# Nanobody substitutions against a DUF1822 protein

The site on this target, a DUF1822 domain-containing protein from Cyanobacteriota, posed a mixed chemical problem. Its strands placed leucines and phenylalanines, which favor burial, among glutamates, which are costly to take out of water without a polar partner. Every structure and binding effect described here was computed rather than measured.

Target sequence: MNNEIDKNQQQEEMSSSTLFVFKGSQKDFYRMMSLFEAGELSDLLGIEVLDVGAIVESQLVAQPKVINLSQWFQNNFVEAIQEAWLTLEEVFGKSIRNPAFRSQAVKRAKSIQLGDRTVALILDIAPAENPEISTILGVYPIGSQTYLPENLKLNVYESEETLVELQAPLQSEGMIQELFFLPGEAFRIEVSLGDFKQIENFLLFPTR

Starting nanobody (VHH): EVQLVESGGGLVQAGGSLRLSCVASGIPIRVLTLAWYRQPPGNERDWVATIGVAETAYADSVKGRFTVSRDNAKNTLYLQMNSLEPEDTATYYCWDRQNKIWGQGTLVTVSS

Predicted starting complex, target first:
Amino acid sequence: MNNEIDKNQQQEEMSSSTLFVFKGSQKDFYRMMSLFEAGELSDLLGIEVLDVGAIVESQLVAQPKVINLSQWFQNNFVEAIQEAWLTLEEVFGKSIRNPAFRSQAVKRAKSIQLGDRTVALILDIAPAENPEISTILGVYPIGSQTYLPENLKLNVYESEETLVELQAPLQSEGMIQELFFLPGEAFRIEVSLGDFKQIENFLLFPTR
Amino acid sequence: EVQLVESGGGLVQAGGSLRLSCVASGIPIRVLTLAWYRQPPGNERDWVATIGVAETAYADSVKGRFTVSRDNAKNTLYLQMNSLEPEDTATYYCWDRQNKIWGQGTLVTVSS
Repeated sequence: MNNEIDKNQQQEEMSSSTLFVFKGSQKDFYRMMSLFEAGELSDLLGIEVLDVGAIVESQLVAQPKVINLSQWFQNNFVEAIQEAWLTLEEVFGKSIRNPAFRSQAVKRAKSIQLGDRTVALILDIAPAENPEISTILGVYPIGSQTYLPENLKLNVYESEETLVELQAPLQSEGMIQELFFLPGEAFRIEVSLGDFKQIENFLLFPTR
Repeated sequence: EVQLVESGGGLVQAGGSLRLSCVASGIPIRVLTLAWYRQPPGNERDWVATIGVAETAYADSVKGRFTVSRDNAKNTLYLQMNSLEPEDTATYYCWDRQNKIWGQGTLVTVSS
């Protein structure tokens, strides 16, 4: 398990080990390793430190992940869960019932951290009229928050074309948009707030 | 406001060709998933073809004879219809499911 600070240090998991990534010098790494080997690092940080390791910056450049939505229609969520696309209950603590979300669609949600704010991105997919696939995208506040951050943006792209540009006004309780795709199309969702952004990539059934 | 206006319908002999146009206003066509439907006299609307940003799809009855395309500079969707048969006689509509807008339709009559 590697510890290197890069950005957000506030990500918490209640039932599992947490990976913190810090960006620092080689001297900083040796200092942390020395504290760890002396048994002092846990006391200094106020948490139980299980391991310390180094990651070179080139190893942090992840390949774009593309989630294959055909797996969701097959009730196979292994890839989705690995990318933190969870059930609505897992993200919100109870089911969301929004009239725009369909009871017979496949729905998953992802918690998106943007600076000090966290929002939920919901993806609801279902067959529309043959051959189209209906895709409903929603962004909602999490926890006790009533409103989205002002100026939160939801953008959707396909082949560098901008399909959707939504921006949360003051006191927005959510943003929602329905889109229609053909099998074999891929799209990218971007959720942003100021300089913070999260990108999610999807393939809507392999090309046939 | 978004509008779709079809044109190019008319009378054509069996085996002939015709190109329909659907001019969109109020929204760039390059970002839409658009479809052609047709309604034969006395029947329900049937799906003909769909064009997305990256893909196209056709009903089996028209595959190989009809081609959907678009010209983003003219904001226009096309349906090229070749090897027309009397069964292709219908009012042809373009459809924008995103905005829930139908065009007014253009009549195609194929005579034997």

Numbering is sequential along each chain, with no antibody scheme. All substitutions were in the binder, and residues numbered above 112 belong to the target. Each mutant was made from and compared with the reference, the best design up to that point.

## 1. R97M

Binder R97, in CDR3, formed salt bridges with target E129 and E132 and lay against F180. With R97M in place, the binder was predicted to underperform the starting reference by a wide margin. No reliable bound pose emerged. Methionine kept a long side chain but had no charge, so losing the salt bridges was the likely cause.

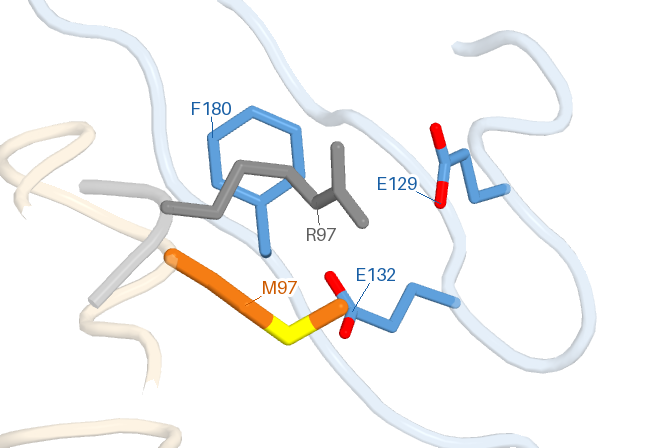
R97M overlaid on the reference pose near target E129, E132 and F180, with the old side chain gray, the new one orange and target residues blue. Only one of the repeated predictions is pictured each time, with dashes for its possible hydrogen bonds; some don't hold up in repeat predictions, and the text doesn't count them.

## 2. A35E+R97G

This mutant replaced R97 along with CDR1 residue A35, which only grazed target E132. In the model, the pair rendered the binder far less sticky toward the target. It had no convincing placement. Removing a cation while adding an acid near glutamates probably hurt, though neither substitution was tested alone.

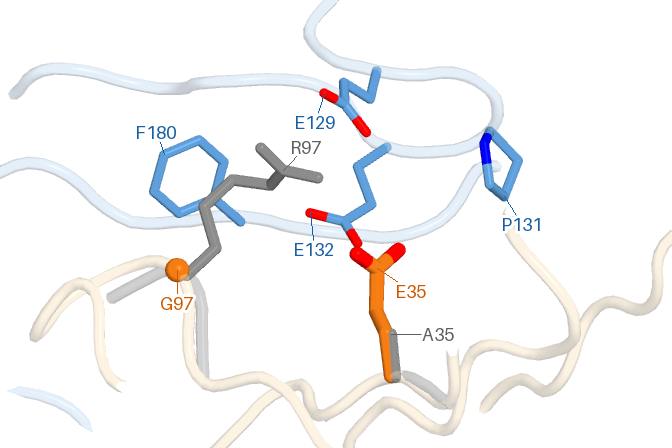
A35E+R97G overlaid on the reference pose near target E129, P131, E132 and F180.

## 3. T56F+R97D

Binder T56, in CDR2, lightly brushed target L182, while R97 paired with the two glutamates. T56F+R97D greatly weakened predicted binding. No dependable complex formed. Aspartate would be expected to repel target E129 and E132, and any effect of the phenylalanine could not be separated out.

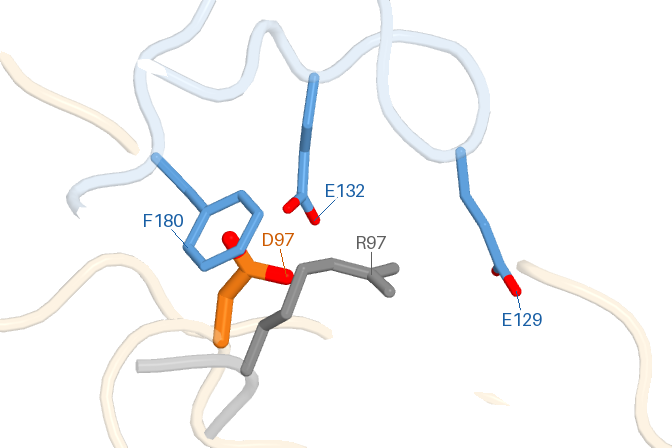
R97D overlaid on the reference pose near target E129, E132 and F180.

## 4. V31L

Binder V31, in CDR1, rested against target L163. With V31L, computed binding came out much weaker than for the reference. The pose became uncertain. Leucine is also hydrophobic but branches farther from the backbone, which suggested a problem of shape.

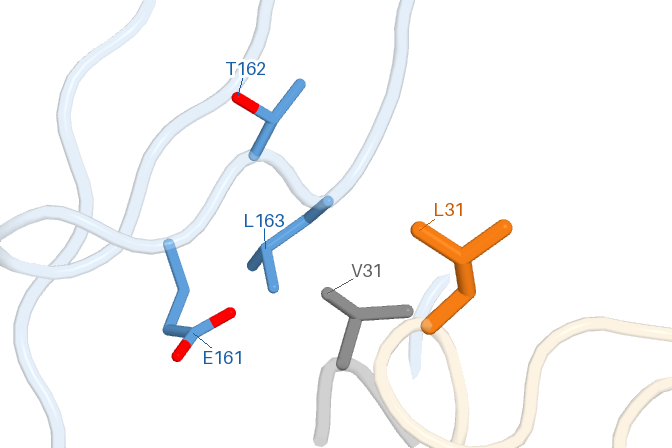
V31L beside target E161, T162 and L163.

## 5. V31I+T50R

Binder V31 touched target L163, and T50, in CDR2, sat against target E132 and L182. The pair's net effect was to reduce predicted binding sharply. The binder could not be placed with confidence. Arginine may have been too bulky despite the nearby acid, but this mutant alone could not assign blame.

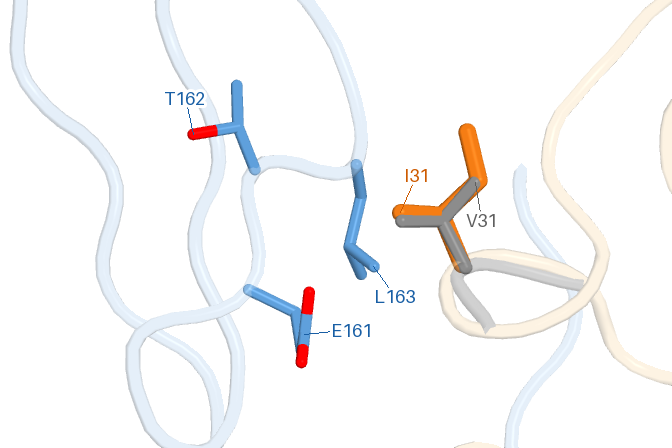
V31I overlaid on the reference pose near target E161, T162 and L163.

## 6. G52N

Binder G52, in CDR2, made marginal contact with target L182 and E185. With G52N in place, the modelled binder fell far short of the reference. No clear binding mode remained. The position may have lacked room for a side chain or needed glycine's backbone freedom.

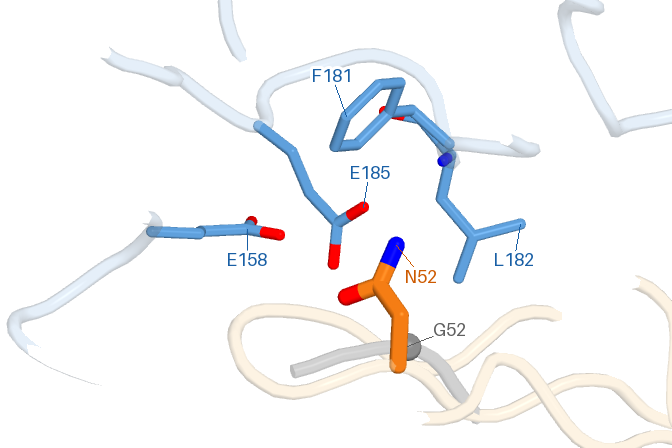
G52N overlaid on the reference pose near target E158, F181, L182 and E185.

## 7. T33I

Binder T33, in CDR1, leaned on target F180 and hydrogen-bonded to its backbone. In the prediction, T33I rendered the binder about as sticky as before, so it was not kept. Isoleucine lost the hydrogen bond but contacted target E132, F180, F181 and L182, while binder T50 lost contact with E132. The gains and losses plausibly cancelled.

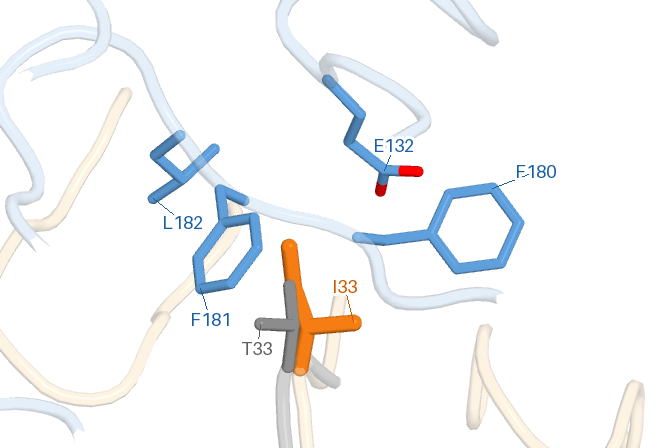
T33I beside target E132, F180, F181 and L182.

## 8. A54S

Binder A54, in CDR2, hydrogen-bonded through its backbone to target E185. A54S strengthened predicted binding, and this mutant became the reference. Serine kept that bond and added one to target E158. A small hydroxyl donor suits a carboxylate, which probably explained the gain.

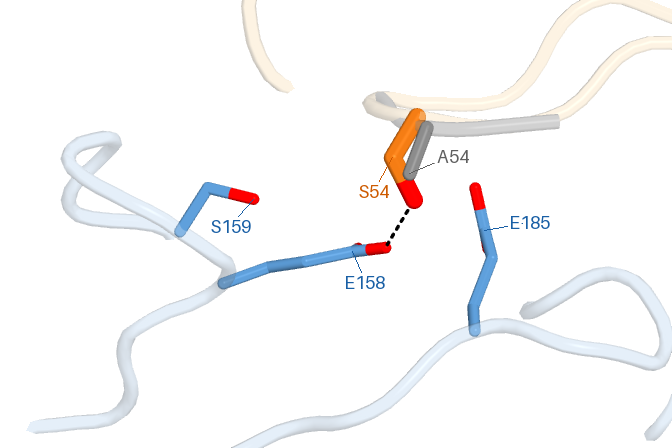
A54S beside target E158, S159 and E185.

## 9. A57Y

Binder A57, in CDR2, touched target P131. With A57Y, computed binding came out about equal to the reference, which stayed. Tyrosine contacted target P131, L182 and P183 and hydrogen-bonded to the P183 backbone. Binder V53 lost contact with target E161, perhaps offsetting those additions.

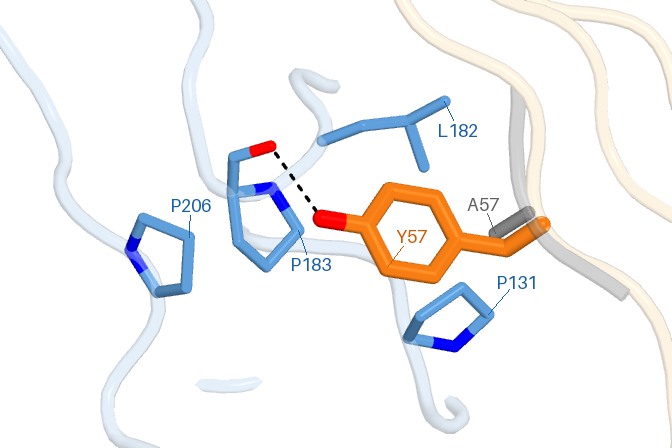
A57Y beside target P131, L182, P183 and P206.

## 10. S54Y+E55N

Binder S54 bonded to target E158, E55 lay against target L182, G184 and E185, and both backbones bonded to E185. What the pair did was cut predicted binding severely. No trustworthy pose remained. Tyrosine may have crowded the loop and forfeited serine's hydrogen bond, though asparagine could also have contributed.

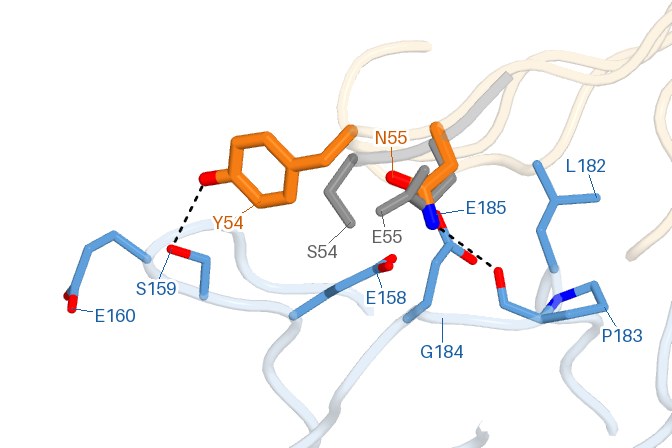
S54Y+E55N beside target E158, S159, L182, G184 and E185.

## 11. G52L

Leucine replaced binder G52, which had skimmed target L182 and E185. With G52L in place, the binder was predicted to trail the reference badly. Its placement was unresolved. Polar and nonpolar replacements had now both failed, pointing to space or backbone geometry as the constraint.

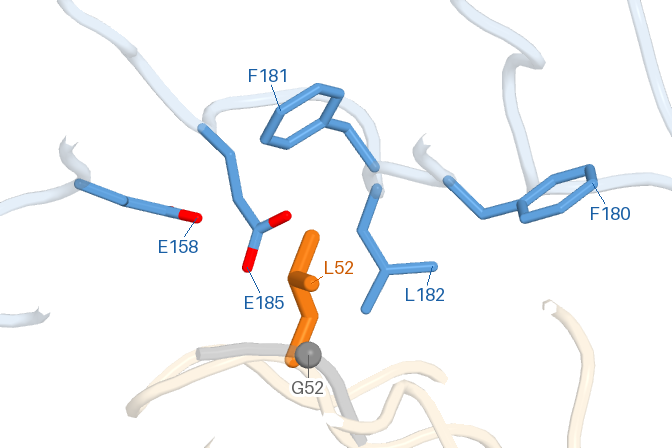
G52L overlaid on the reference pose near target E158, F180, F181, L182 and E185.

## 12. T33L+E55A

Binder T33 contacted target E132 and F180 and bonded to the F180 backbone, while E55 adjoined target L182, G184 and E185. In the model, the pair rendered the binder stickier, and both substitutions joined A54S in the reference.

L33 contacted target E132, F180 and L182, A55 retained L182 and E185, and binder V31 gained E161. The hydrogen bonds at both substituted positions disappeared, as did the R97 salt bridge to E129 and the T50 contact with E132. Better hydrophobic burial, less repulsion from E185, or both may have outweighed these losses.

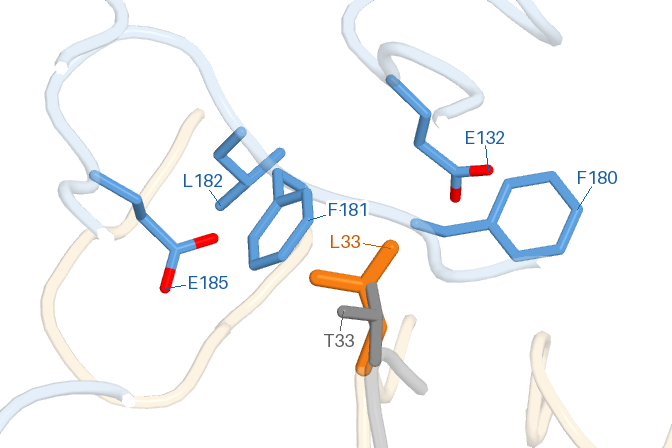
T33L beside target E132, F180, F181, L182 and E185.

## 13. V31I

Binder V31 now touched target E161 and L163. V31I left predicted binding essentially unchanged and was not kept. Isoleucine made the same contacts, perhaps because it branches at the beta carbon like valine and unlike leucine. This made T50R the likelier culprit in mutant 5, although the reference had since changed.

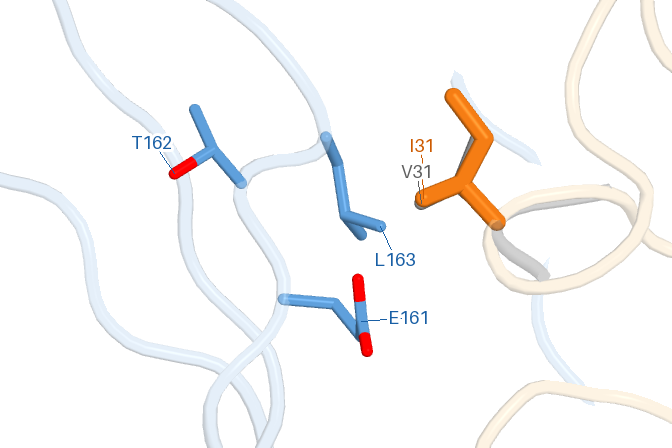
V31I beside target E161, T162 and L163.

## 14. I51Y

Binder I51, in CDR2, scarcely reached target L182. With I51Y, computed binding came out far weaker than for the reference. Tyrosine found no stable target contact. Binder L33 gained target F181, V53 gained L163 and F181, and V31 lost E161. These shifts did not explain so large a drop, though the ring may have disturbed the binder's own packing.

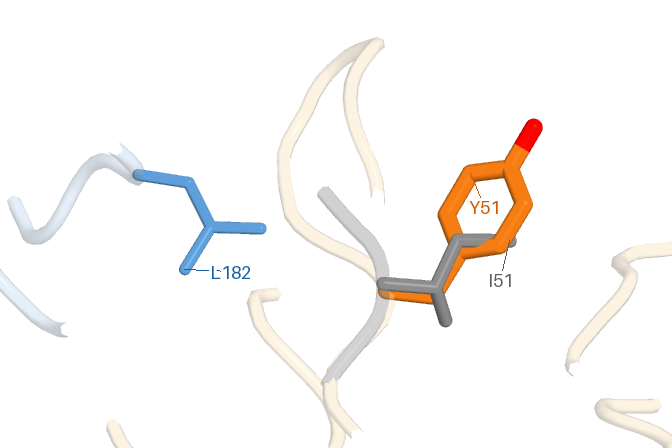
I51Y beside target L182.

## 15. V31I+A57Y

Binder V31 contacted target E161 and L163, and A57 now rested on target L182. The pair basically left predicted binding as it was, and the reference stayed. I31 kept valine's contacts, while Y57 again reached P131, L182 and P183, bonding to the P183 backbone. Binder L33 gained target F181, Q98 gained L179, and A55 made a backbone bond to E185. The contacts did not explain why these additions brought no benefit.

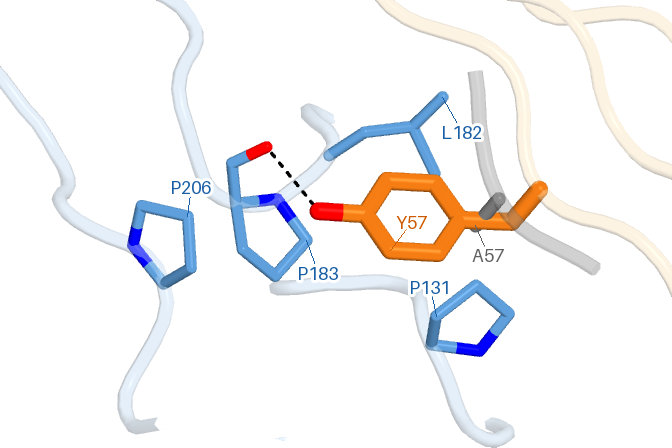
A57Y beside target P131, L182, P183 and P206.

## 16. T50N

Binder T50 sat against target L182. With T50N in place, the binder was predicted to underperform the reference heavily. Asparagine still touched L182, but binder A57 no longer did. A polar amide probably suited that leucine less well than threonine's methyl group, though the contact changes were small for such a loss.

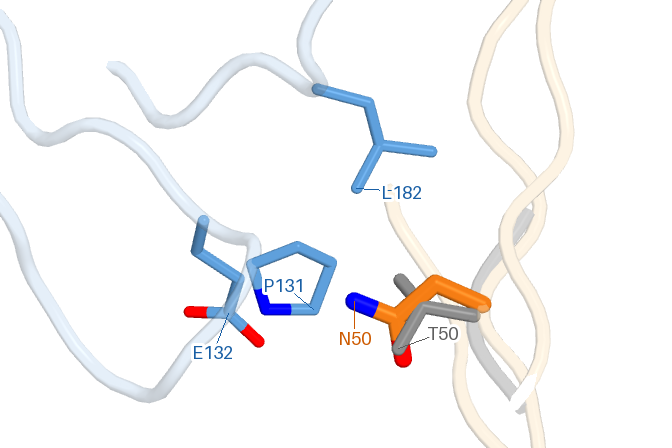
T50N beside target P131, E132 and L182.

## The final design and what the predictions favored

The best design was mutant 12, carrying T33L+A54S+E55A. It was predicted to bind far better than the start, with moderate confidence in its modelled interface.

Final sequence: EVQLVESGGGLVQAGGSLRLSCVASGIPIRVLLLAWYRQPPGNERDWVATIGVSATAYADSVKGRFTVSRDNAKNTLYLQMNSLEPEDTATYYCWDRQNKIWGQGTLVTVSS

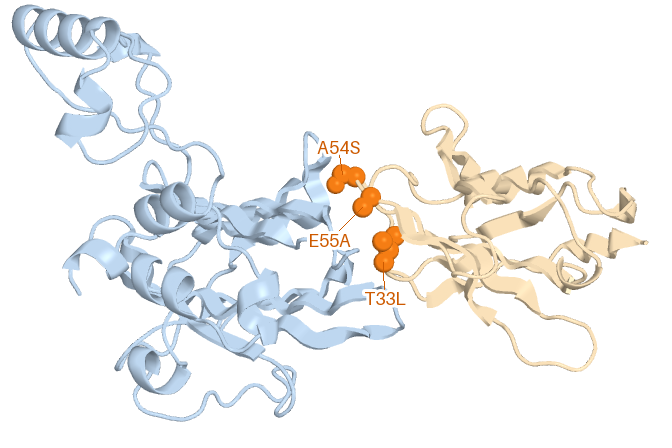
The final complex, with the target pale blue, the binder pale orange and the T33L+A54S+E55A side chains as orange spheres.

The predictions favored a binder that covered the target's hydrophobic residues and gave its glutamates polar partners. Binder R97 paired with target E132 and lay against F180, and every mutant lacking it fared far worse. A small hydroxyl at binder position 54 reached target E158. Leucine at 33, over target F180 and L182, was favored together with a small, neutral alanine at 55 beside E185.

Shape also appeared to matter: the binder did best with valine or isoleucine at 31 against target L163, threonine at 50 against L182, isoleucine at 51 and glycine at 52. The predictions argued against removing the positive charge at 97, putting leucine at 31 or enlarging positions 50 to 52, and they gave no reward for the extra contacts of tyrosine at 57.